Substitutions in a nanobody designed against ribonuclease VapC

The target is ribonuclease VapC from Actinomycetes.

Target sequence: MTAVFIDSTILLHAAGGDHAMRAPSRRWLEAAASGGMALHASVEAGQEFLFHRLRKSTPEQATAQFGLIDGLITWHPFDEEVLRRSVALAATGALGGRDAMHAATALAAGFTEIVSADRDFDKVPGLARRDPGDLPD

Starting nanobody, numbered sequentially rather than by an antibody scheme: QLQLVESGGGLVQAGGSLRLSCTASGSTNVMGWFRQGPGKEREFVASIWWGNGRTYYVDSVKGRFTISRDNAKNTLYLQMNSLKSEDTAVYYCAAIGLLNPFEVSHWGKGTRVTVSS

Folding the sequences together gives this model.
């Protein structure tokens, strides 16, 4: 089973309205649902997803949507080590805010690749960006 | 076309139990149960990932209801225990959208559950 680290936008695009990245993002989740792929994400991505859906829907709907995501994702914690790594990434100017946390989490968990449409991840040493459109065969 | 057929509804006293079944003619990624009480909108109850068996429940049924599936029989179940009058509803089997349980691609015709006091 292939382990893949995703950023929060994969979840947001897959659950959201019409967008160019919706179909590619959904295909990553379908691959996970079929058992061929294990998706990994930061707990920050999970919070980001829940917060976003709470603004766009009822609490019942938002928590149900989270429940579906939770069934597909292996979550990685945010701790002091991840925090300090996030600060180091932010200091380079390559990534801001939550993106630095996603990259730091991926690196701390031993991943060398992140699935994201955000090209700013190309600037992160030790981490290669994979475009969501490049789903493995 | 995917067909969903529910069964197992009926009249039951409060505190009682009932098991609903839904036979599917094909497969899907996520299946679930919805219900519609008298004068209310249809509401989500529970879901299950067909492949890995992971479940999700709304708070009002947690600990009382159990969703499950039998892959060999292509059948979805809802075990309802400690039933309350507010559980009275028509219960619908559904093929649920990948990341949105309110994006339902196929509905069953429903099975009626009446909980009397």
């Amino acid at each position: 089973m292939t382990a893949v680290f995703i950023d929060s936008t994969i979840l947001l695009h897959a659950a959201g309205g019409d967008h160019a990245m919706r179909a590619p993002s959904r295909r990553w989740l379908e691959a996970a649902a079929s058992g061929g792929m294990a998706l990994h994400a930061s707990v920050e991505a999970g919070q980001e997803f829940l917060f976003h859906r709470l603004r766009k829907s009822t609490p019942e709907q938002a928590t149900a949507q989270f429940g579906l995501i939770d069934g597909l994702i292996t979550w990685h914690p945010f701790d002091e080590e991840v925090l300090r790594r996030s600060v180091a990434l932010a200091a380079t100017g390559a990534l801001g805010g939550r993106d630095a946390m996603h990259a730091a989490t991926a690196l701390a968990a031993g991943f060398t690749e992140i699935v994201s449409a955000d090209r700013d991840f190309d600037k992160v040493p030790g981490l290669a960006r994979r475009d969501p459109g490049d789903l493995p065969d | 076309q995917l067909q969903l057929v529910e069964s197992g509804g009926g009249l039951v006293q409060a505190g009682g139990s009932l098991r609903l079944s839904c036979t599917a003619s094909g497969s899907t990624n996520v299946m679930g149960w919805f219900r519609q009480g008298p004068g209310k909108e249809r509401e989500f109850v529970a879901s299950i990932w067909w492949g890995n068996g992971r479940t999700y429940y709304v708070d009002s049924v947690k600990g009382r209801f159990t969703i499950s599936r039998d892959n060999a029989k292509n059948t979805l179940y809802l075990q309802m225990n400690s039933l309350k009058s507010e559980d009275t509803a028509v219960y619908y089997c559904a093929a649920i959208g990948l990341l949105n349980p309110f994006e339902v691609s196929h509905w069953g015709k429903g099975t009626r559950v009446t909980v009397s006091s």

Nothing here comes from a laboratory measurement; every structure and outcome is a computational prediction.

The first mutant carries N29S and is compared with the starting design, which is the reference until a mutant improves on it. Binder N29 only grazes target E30 and A33. Under this substitution, interaction with the target is predicted to be essentially unaffected, and N29 stays. S29 still brushes target E30, while binder N100 loses its packing against target Q65. Position 29 seems to contribute little in this background.

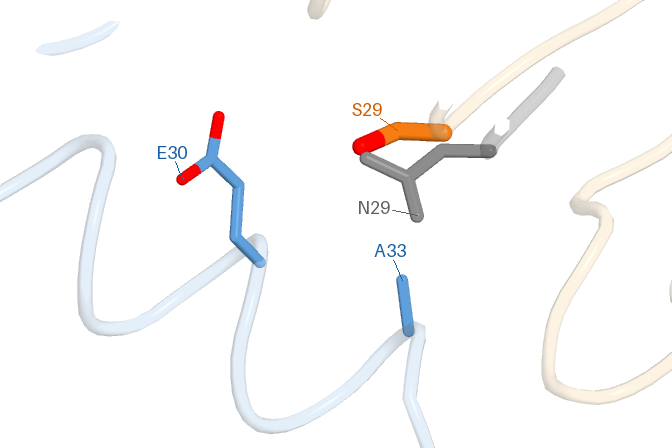
Close-up of N29S, with the old side chain in gray, the new one in orange and target E30 and A33 in blue. These views use one predicted model apiece and draw its polar contacts as dashes; the text goes by what most predictions agree on, which may be fewer bonds.

I96T and G97H alter binder residues that each lightly touch target L68. The mutant is expected to bind far less avidly than the reference and is discarded. No reliable bound arrangement emerges. Histidine may not fit where glycine sits, or the loop may need isoleucine for support, but the effects cannot be separated.

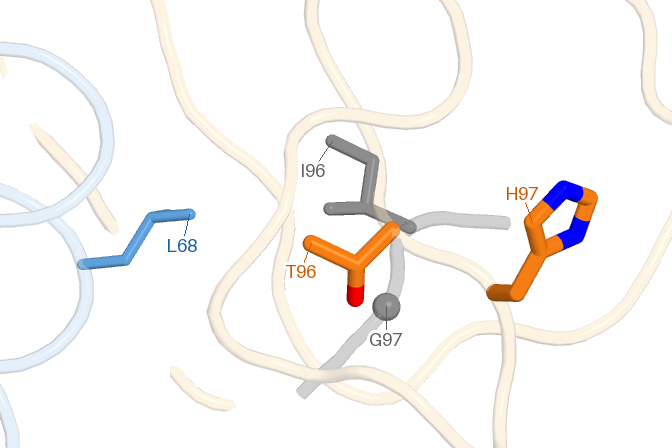
Close-up of I96T and G97H with target L68.

F102Y adds a hydroxyl to a binder ring that rests against target Q61. With this substitution, the reference is predicted to be outperformed, and the mutant takes its place. Y102 keeps the Q61 contact, and binder N100 gains a hydrogen bond to target Q65. A more polar ring may suit these glutamine surroundings, although the hydroxyl itself shows no bond to the target.

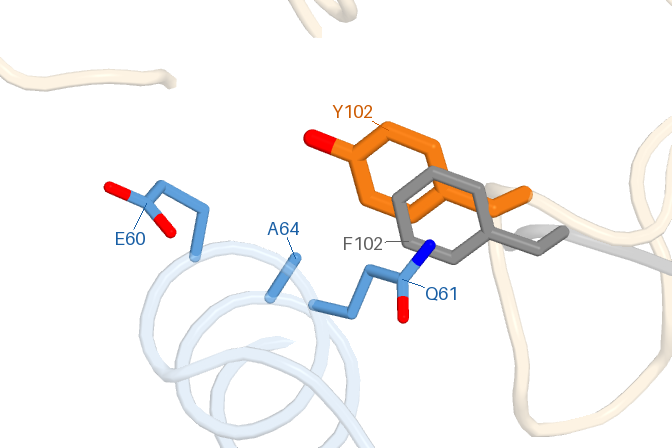
Close-up of F102Y with target E60, Q61 and A64.

N52S is combined with Y56L. In the reference, binder N52 packs against target A33 and shares a backbone hydrogen bond with it, while binder Y56 covers target A64 and G67. Under this pair, modelled interaction with the target is strongly disfavoured, so neither is kept. The nanobody cannot be placed with confidence. Leucine may cover this flat stretch of helix less well than a ring does, though N52S could also contribute.

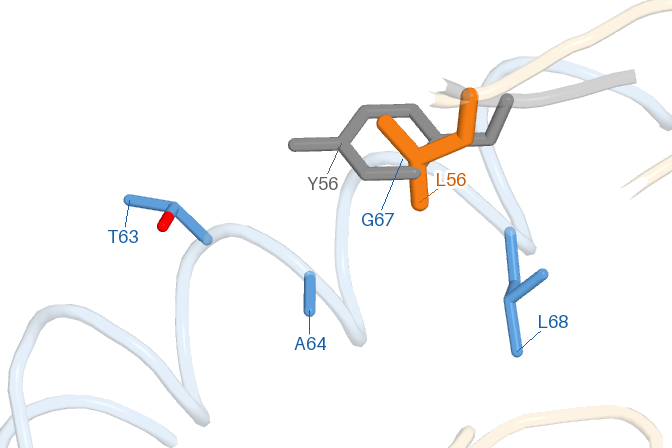
Close-up of Y56L with target T63, A64, G67 and L68.

N52Y and R54E change binder N52, lying against target A33, and binder R54, which packs against target G71 and hydrogen-bonds to its backbone. By prediction, the mutant should bind much less avidly than the reference, which stands. Its contacts are too uncertain to describe. Tyrosine might crowd the close backbone approach, or glutamate might be repelled near target D70.

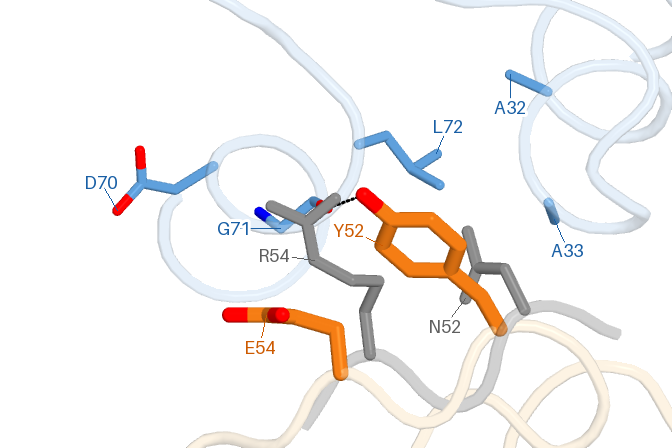
Close-up of N52Y and R54E with target A32, A33, D70, G71 and L72.

W49Y replaces a binder tryptophan that contacts target A33 and L72 and hydrogen-bonds to the backbone of L68. If it goes ahead, the reference is expected to be surpassed as a binder, so W49Y is carried forward with F102Y. Y49 preserves those interactions, and both it and binder Y56 now pack against target L68, although binder N100 loses its hydrogen bond to target Q65. The smaller ring probably seats more closely while still offering a hydrogen-bond donor.

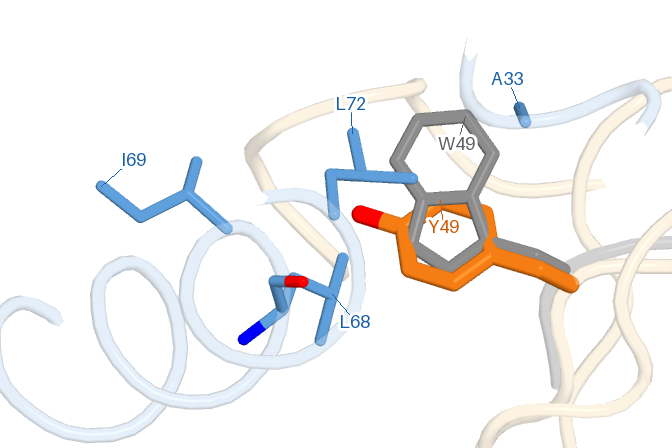
Close-up of W49Y with target A33, L68, I69 and L72.

N29P is paired with L99T. Binder N29 skims target E30, and binder L99 occupies a hydrophobic patch formed by target A14, A15, L29 and I69. Under these substitutions, predicted interaction is about the same, and the reference is retained. P29 makes no persistent contact, T99 keeps the patch except for L29, and binder Y56 loses target L68. Threonine's methyl group may supply enough nonpolar surface for this site.

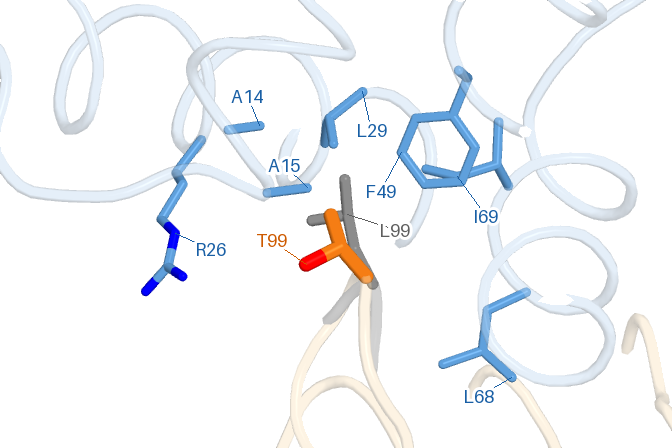
Close-up of L99T with target residues including A14, A15, L29 and I69.

Y56A removes the binder ring that lies across target A64, G67 and L68. This mutant is predicted to bind far less avidly than the reference, so Y56 remains. A56 reaches only G67. As a lone substitution, it shows that the tyrosine matters, probably because the target's small alanine and glycine leave a shallow surface that takes a broad side chain to cover.

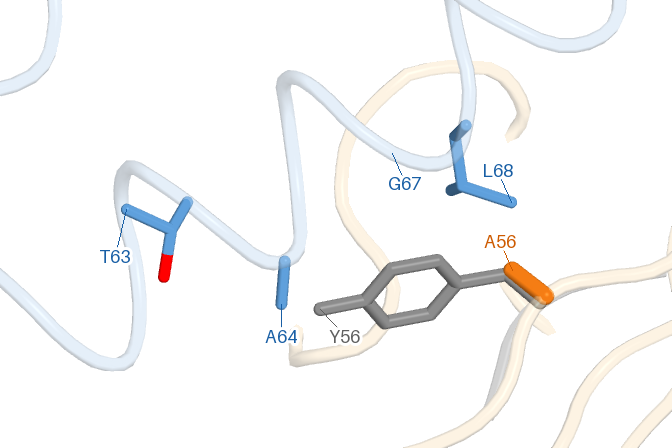
Close-up of Y56A with target T63, A64, G67 and L68.

N100L and P101N affect adjacent binder residues: N100 contacts target Q65, and P101 contacts target A64, Q65 and L68. If both are made, the reference is predicted to be by far the better binder, and it is kept. The mutant has no dependable docked structure. Losing proline may both loosen the loop and remove nonpolar packing, while leucine lacks an amide to match Q65; neither is tested alone.

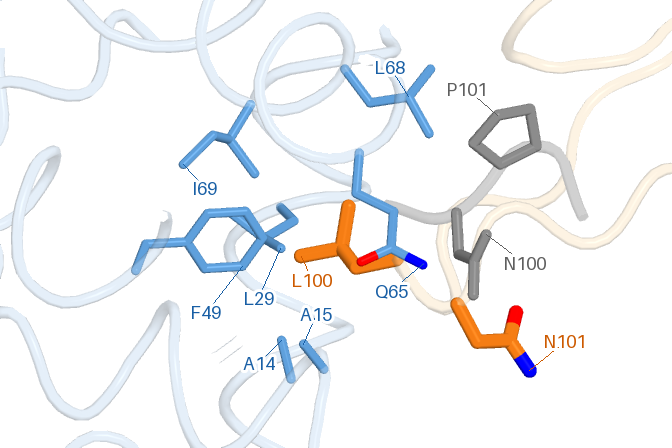
Close-up of N100L and P101N with target residues including Q65, L68 and I69.

N29S returns alongside L99V. Binder N29 has only marginal contact with target E30, and binder L99 sits against target A14, A15, L29 and I69. Under this combination, computed interaction with the target is favoured, and both substitutions enter the reference. S29 hydrogen-bonds to target E30, and V99 holds A14, A15 and I69 while giving up L29. Valine resembles threonine in shape but is wholly nonpolar, which may suit the patch. N29S alone changes little in the starting design, but the background now differs, so neither substitution can take sole credit.

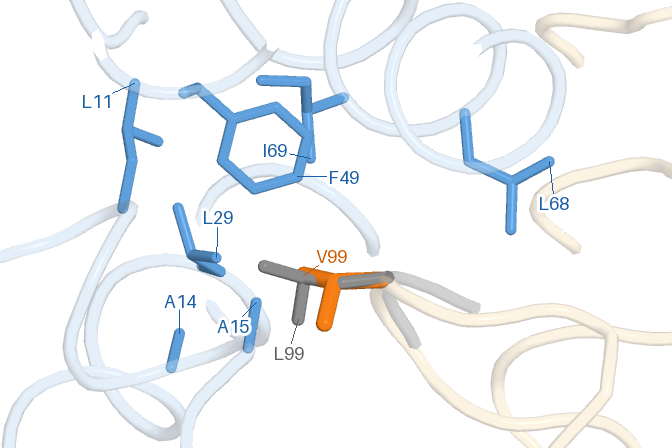
Close-up of L99V with target residues including A14, A15, L29 and I69.

V99F enlarges the binder side chain that meets target A14, A15 and I69. The mutant is expected to bind much less avidly than the reference, and valine stays. F99 contacts target A14, R26 and L29, and its backbone hydrogen-bonds to target Q65. Binder Y56 gains a hydrogen bond to the backbone of target T63 but leaves L68, and binder G51 and N52 lose their bonds to the backbones of target A33 and A32, respectively. The ring appears too bulky for valine's site and may shift the nanobody as a whole.

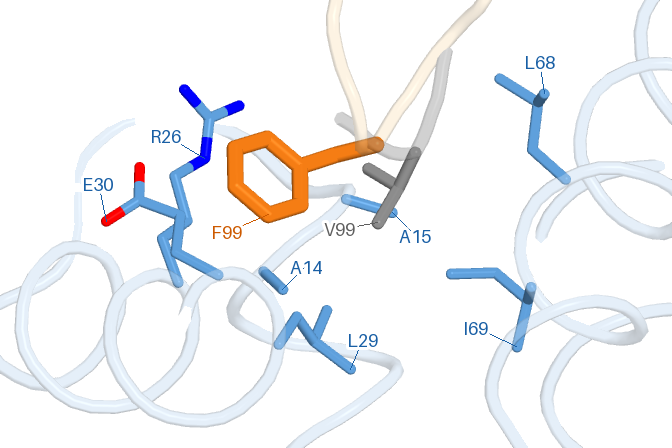
Close-up of V99F with target residues including A14, A15, R26, L29 and I69.

S47Y and Y102L change binder S47, just within reach of target L68, and binder Y102, which rests on target Q61. With both in place, the mutant is predicted to fall far short of the reference and is dropped. Y47 packs against target L68 and hydrogen-bonds to the backbone at A64, G67 and L68, while L102 keeps Q61. Binder V30 and L98 gain target L68 and A33, respectively. However, binder Y49 loses target A33, and binder N52 loses its hydrogen bonds to target A32 and A33. Added bulk at position 47 may displace more valuable contacts than it creates, though Y102L may share the cost.

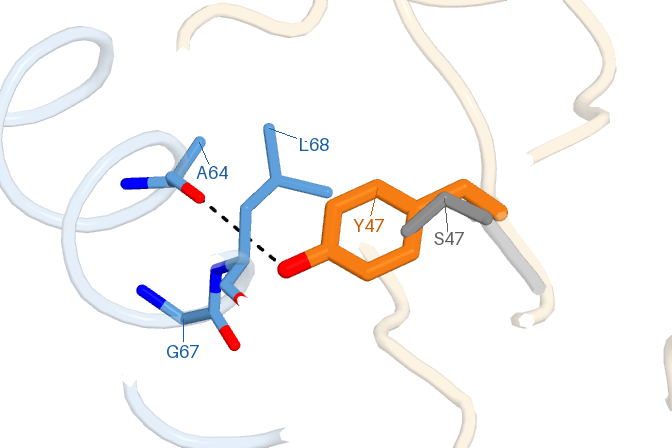
Close-up of S47Y with target A64, G67 and L68.

S29K accompanies R54S. Binder S29 hydrogen-bonds to target E30, and binder R54 lies against target G71. Under these substitutions, interaction is predicted to be largely unchanged, and neither is adopted. K29 packs against E30 and forms a salt bridge with it, while S54 contacts G71 and hydrogen-bonds to its backbone. Both positions seem to accept other polar residues, although opposing effects could be cancelling.

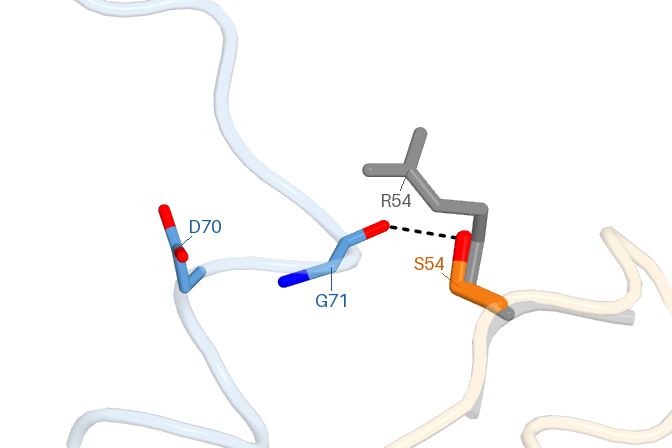
Close-up of R54S with target D70 and G71.

G51Y and Y56R replace binder G51, whose backbone hydrogen-bonds to that of target A33, and binder Y56, which spans target A64, G67 and L68. As modelled, the mutant should bind far less avidly than the reference, and it is set aside. No trustworthy binding geometry results. A ring at position 51 could obstruct the backbone approach, and flexible, charged arginine may cover the nonpolar helix face poorly.

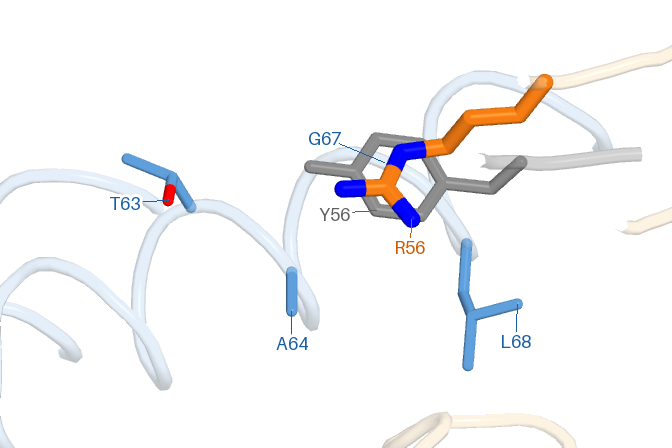
Close-up of Y56R with target T63, A64, G67 and L68.

V99F is combined with N100L, where binder V99 contacts target A14, A15 and I69 and binder N100 contacts target Q65. If both go ahead, the reference is expected to remain much the better binder, so it is retained. The complex is too uncertain for contacts to be assigned. The outcome agrees with that of V99F alone and therefore says little about N100L.

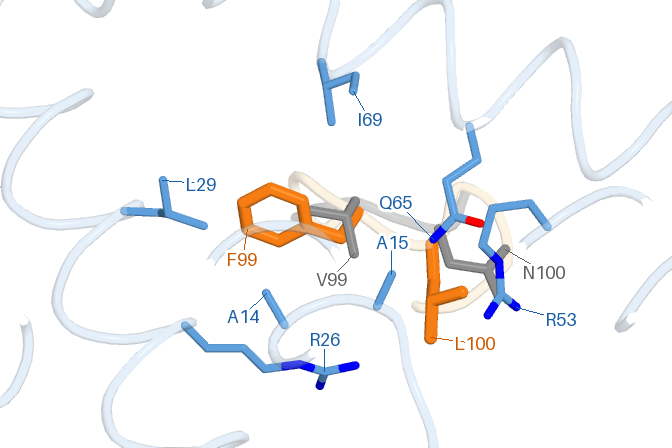
Close-up of V99F and N100L with target residues including A14, A15, Q65 and I69.

The best design overall carries N29S, W49Y, L99V and F102Y. It is predicted to bind far better than the starting nanobody, and its interface is modelled with confidence.

Final sequence: QLQLVESGGGLVQAGGSLRLSCTASGSTSVMGWFRQGPGKEREFVASIYWGNGRTYYVDSVKGRFTISRDNAKNTLYLQMNSLKSEDTAVYYCAAIGLVNPYEVSHWGKGTRVTVSS

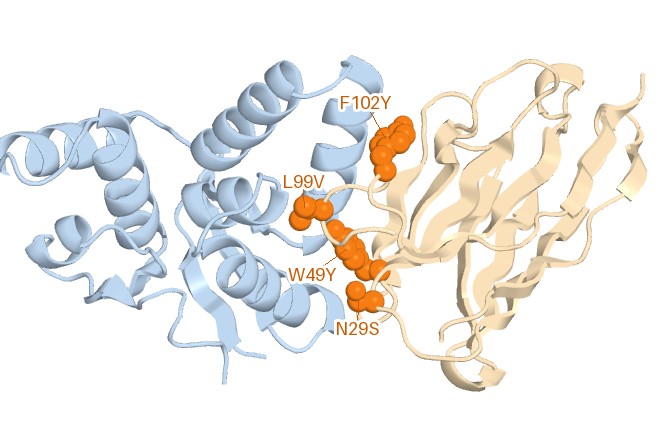
The final complex, with the target in pale blue, the binder in pale orange and side chains that differ from the start as orange spheres.

The predictions favour a binder that covers the target helix from Q61 to L72 with rings. Binder Y56 lies over target A64, G67 and L68, flanked by binder F44 and P101. Tyrosine is preferred to tryptophan at binder position 49, which bridges target A33, L68 and L72, and to phenylalanine at position 102, against target Q61. The patch at target A14, A15 and I69 appears to suit a compact aliphatic side chain such as valine at binder position 99, with binder L98 alongside. Polar contacts complete the interface: binder G51 and N52 bond to the target backbone at A32 and A33, binder S29 to target E30, and binder E103 pairs with target R26.

The predictions argue most directly against shrinking binder position 56 to alanine or enlarging position 99 to phenylalanine. Evidence from paired substitutions also cautions against bulk at binder positions 47, 51, 52 and 97 and against replacing N100 and P101, whereas positions 29 and 54 look more tolerant. New contacts appear not to pay when they come at the expense of the backbone hydrogen bonds at target A32 and A33.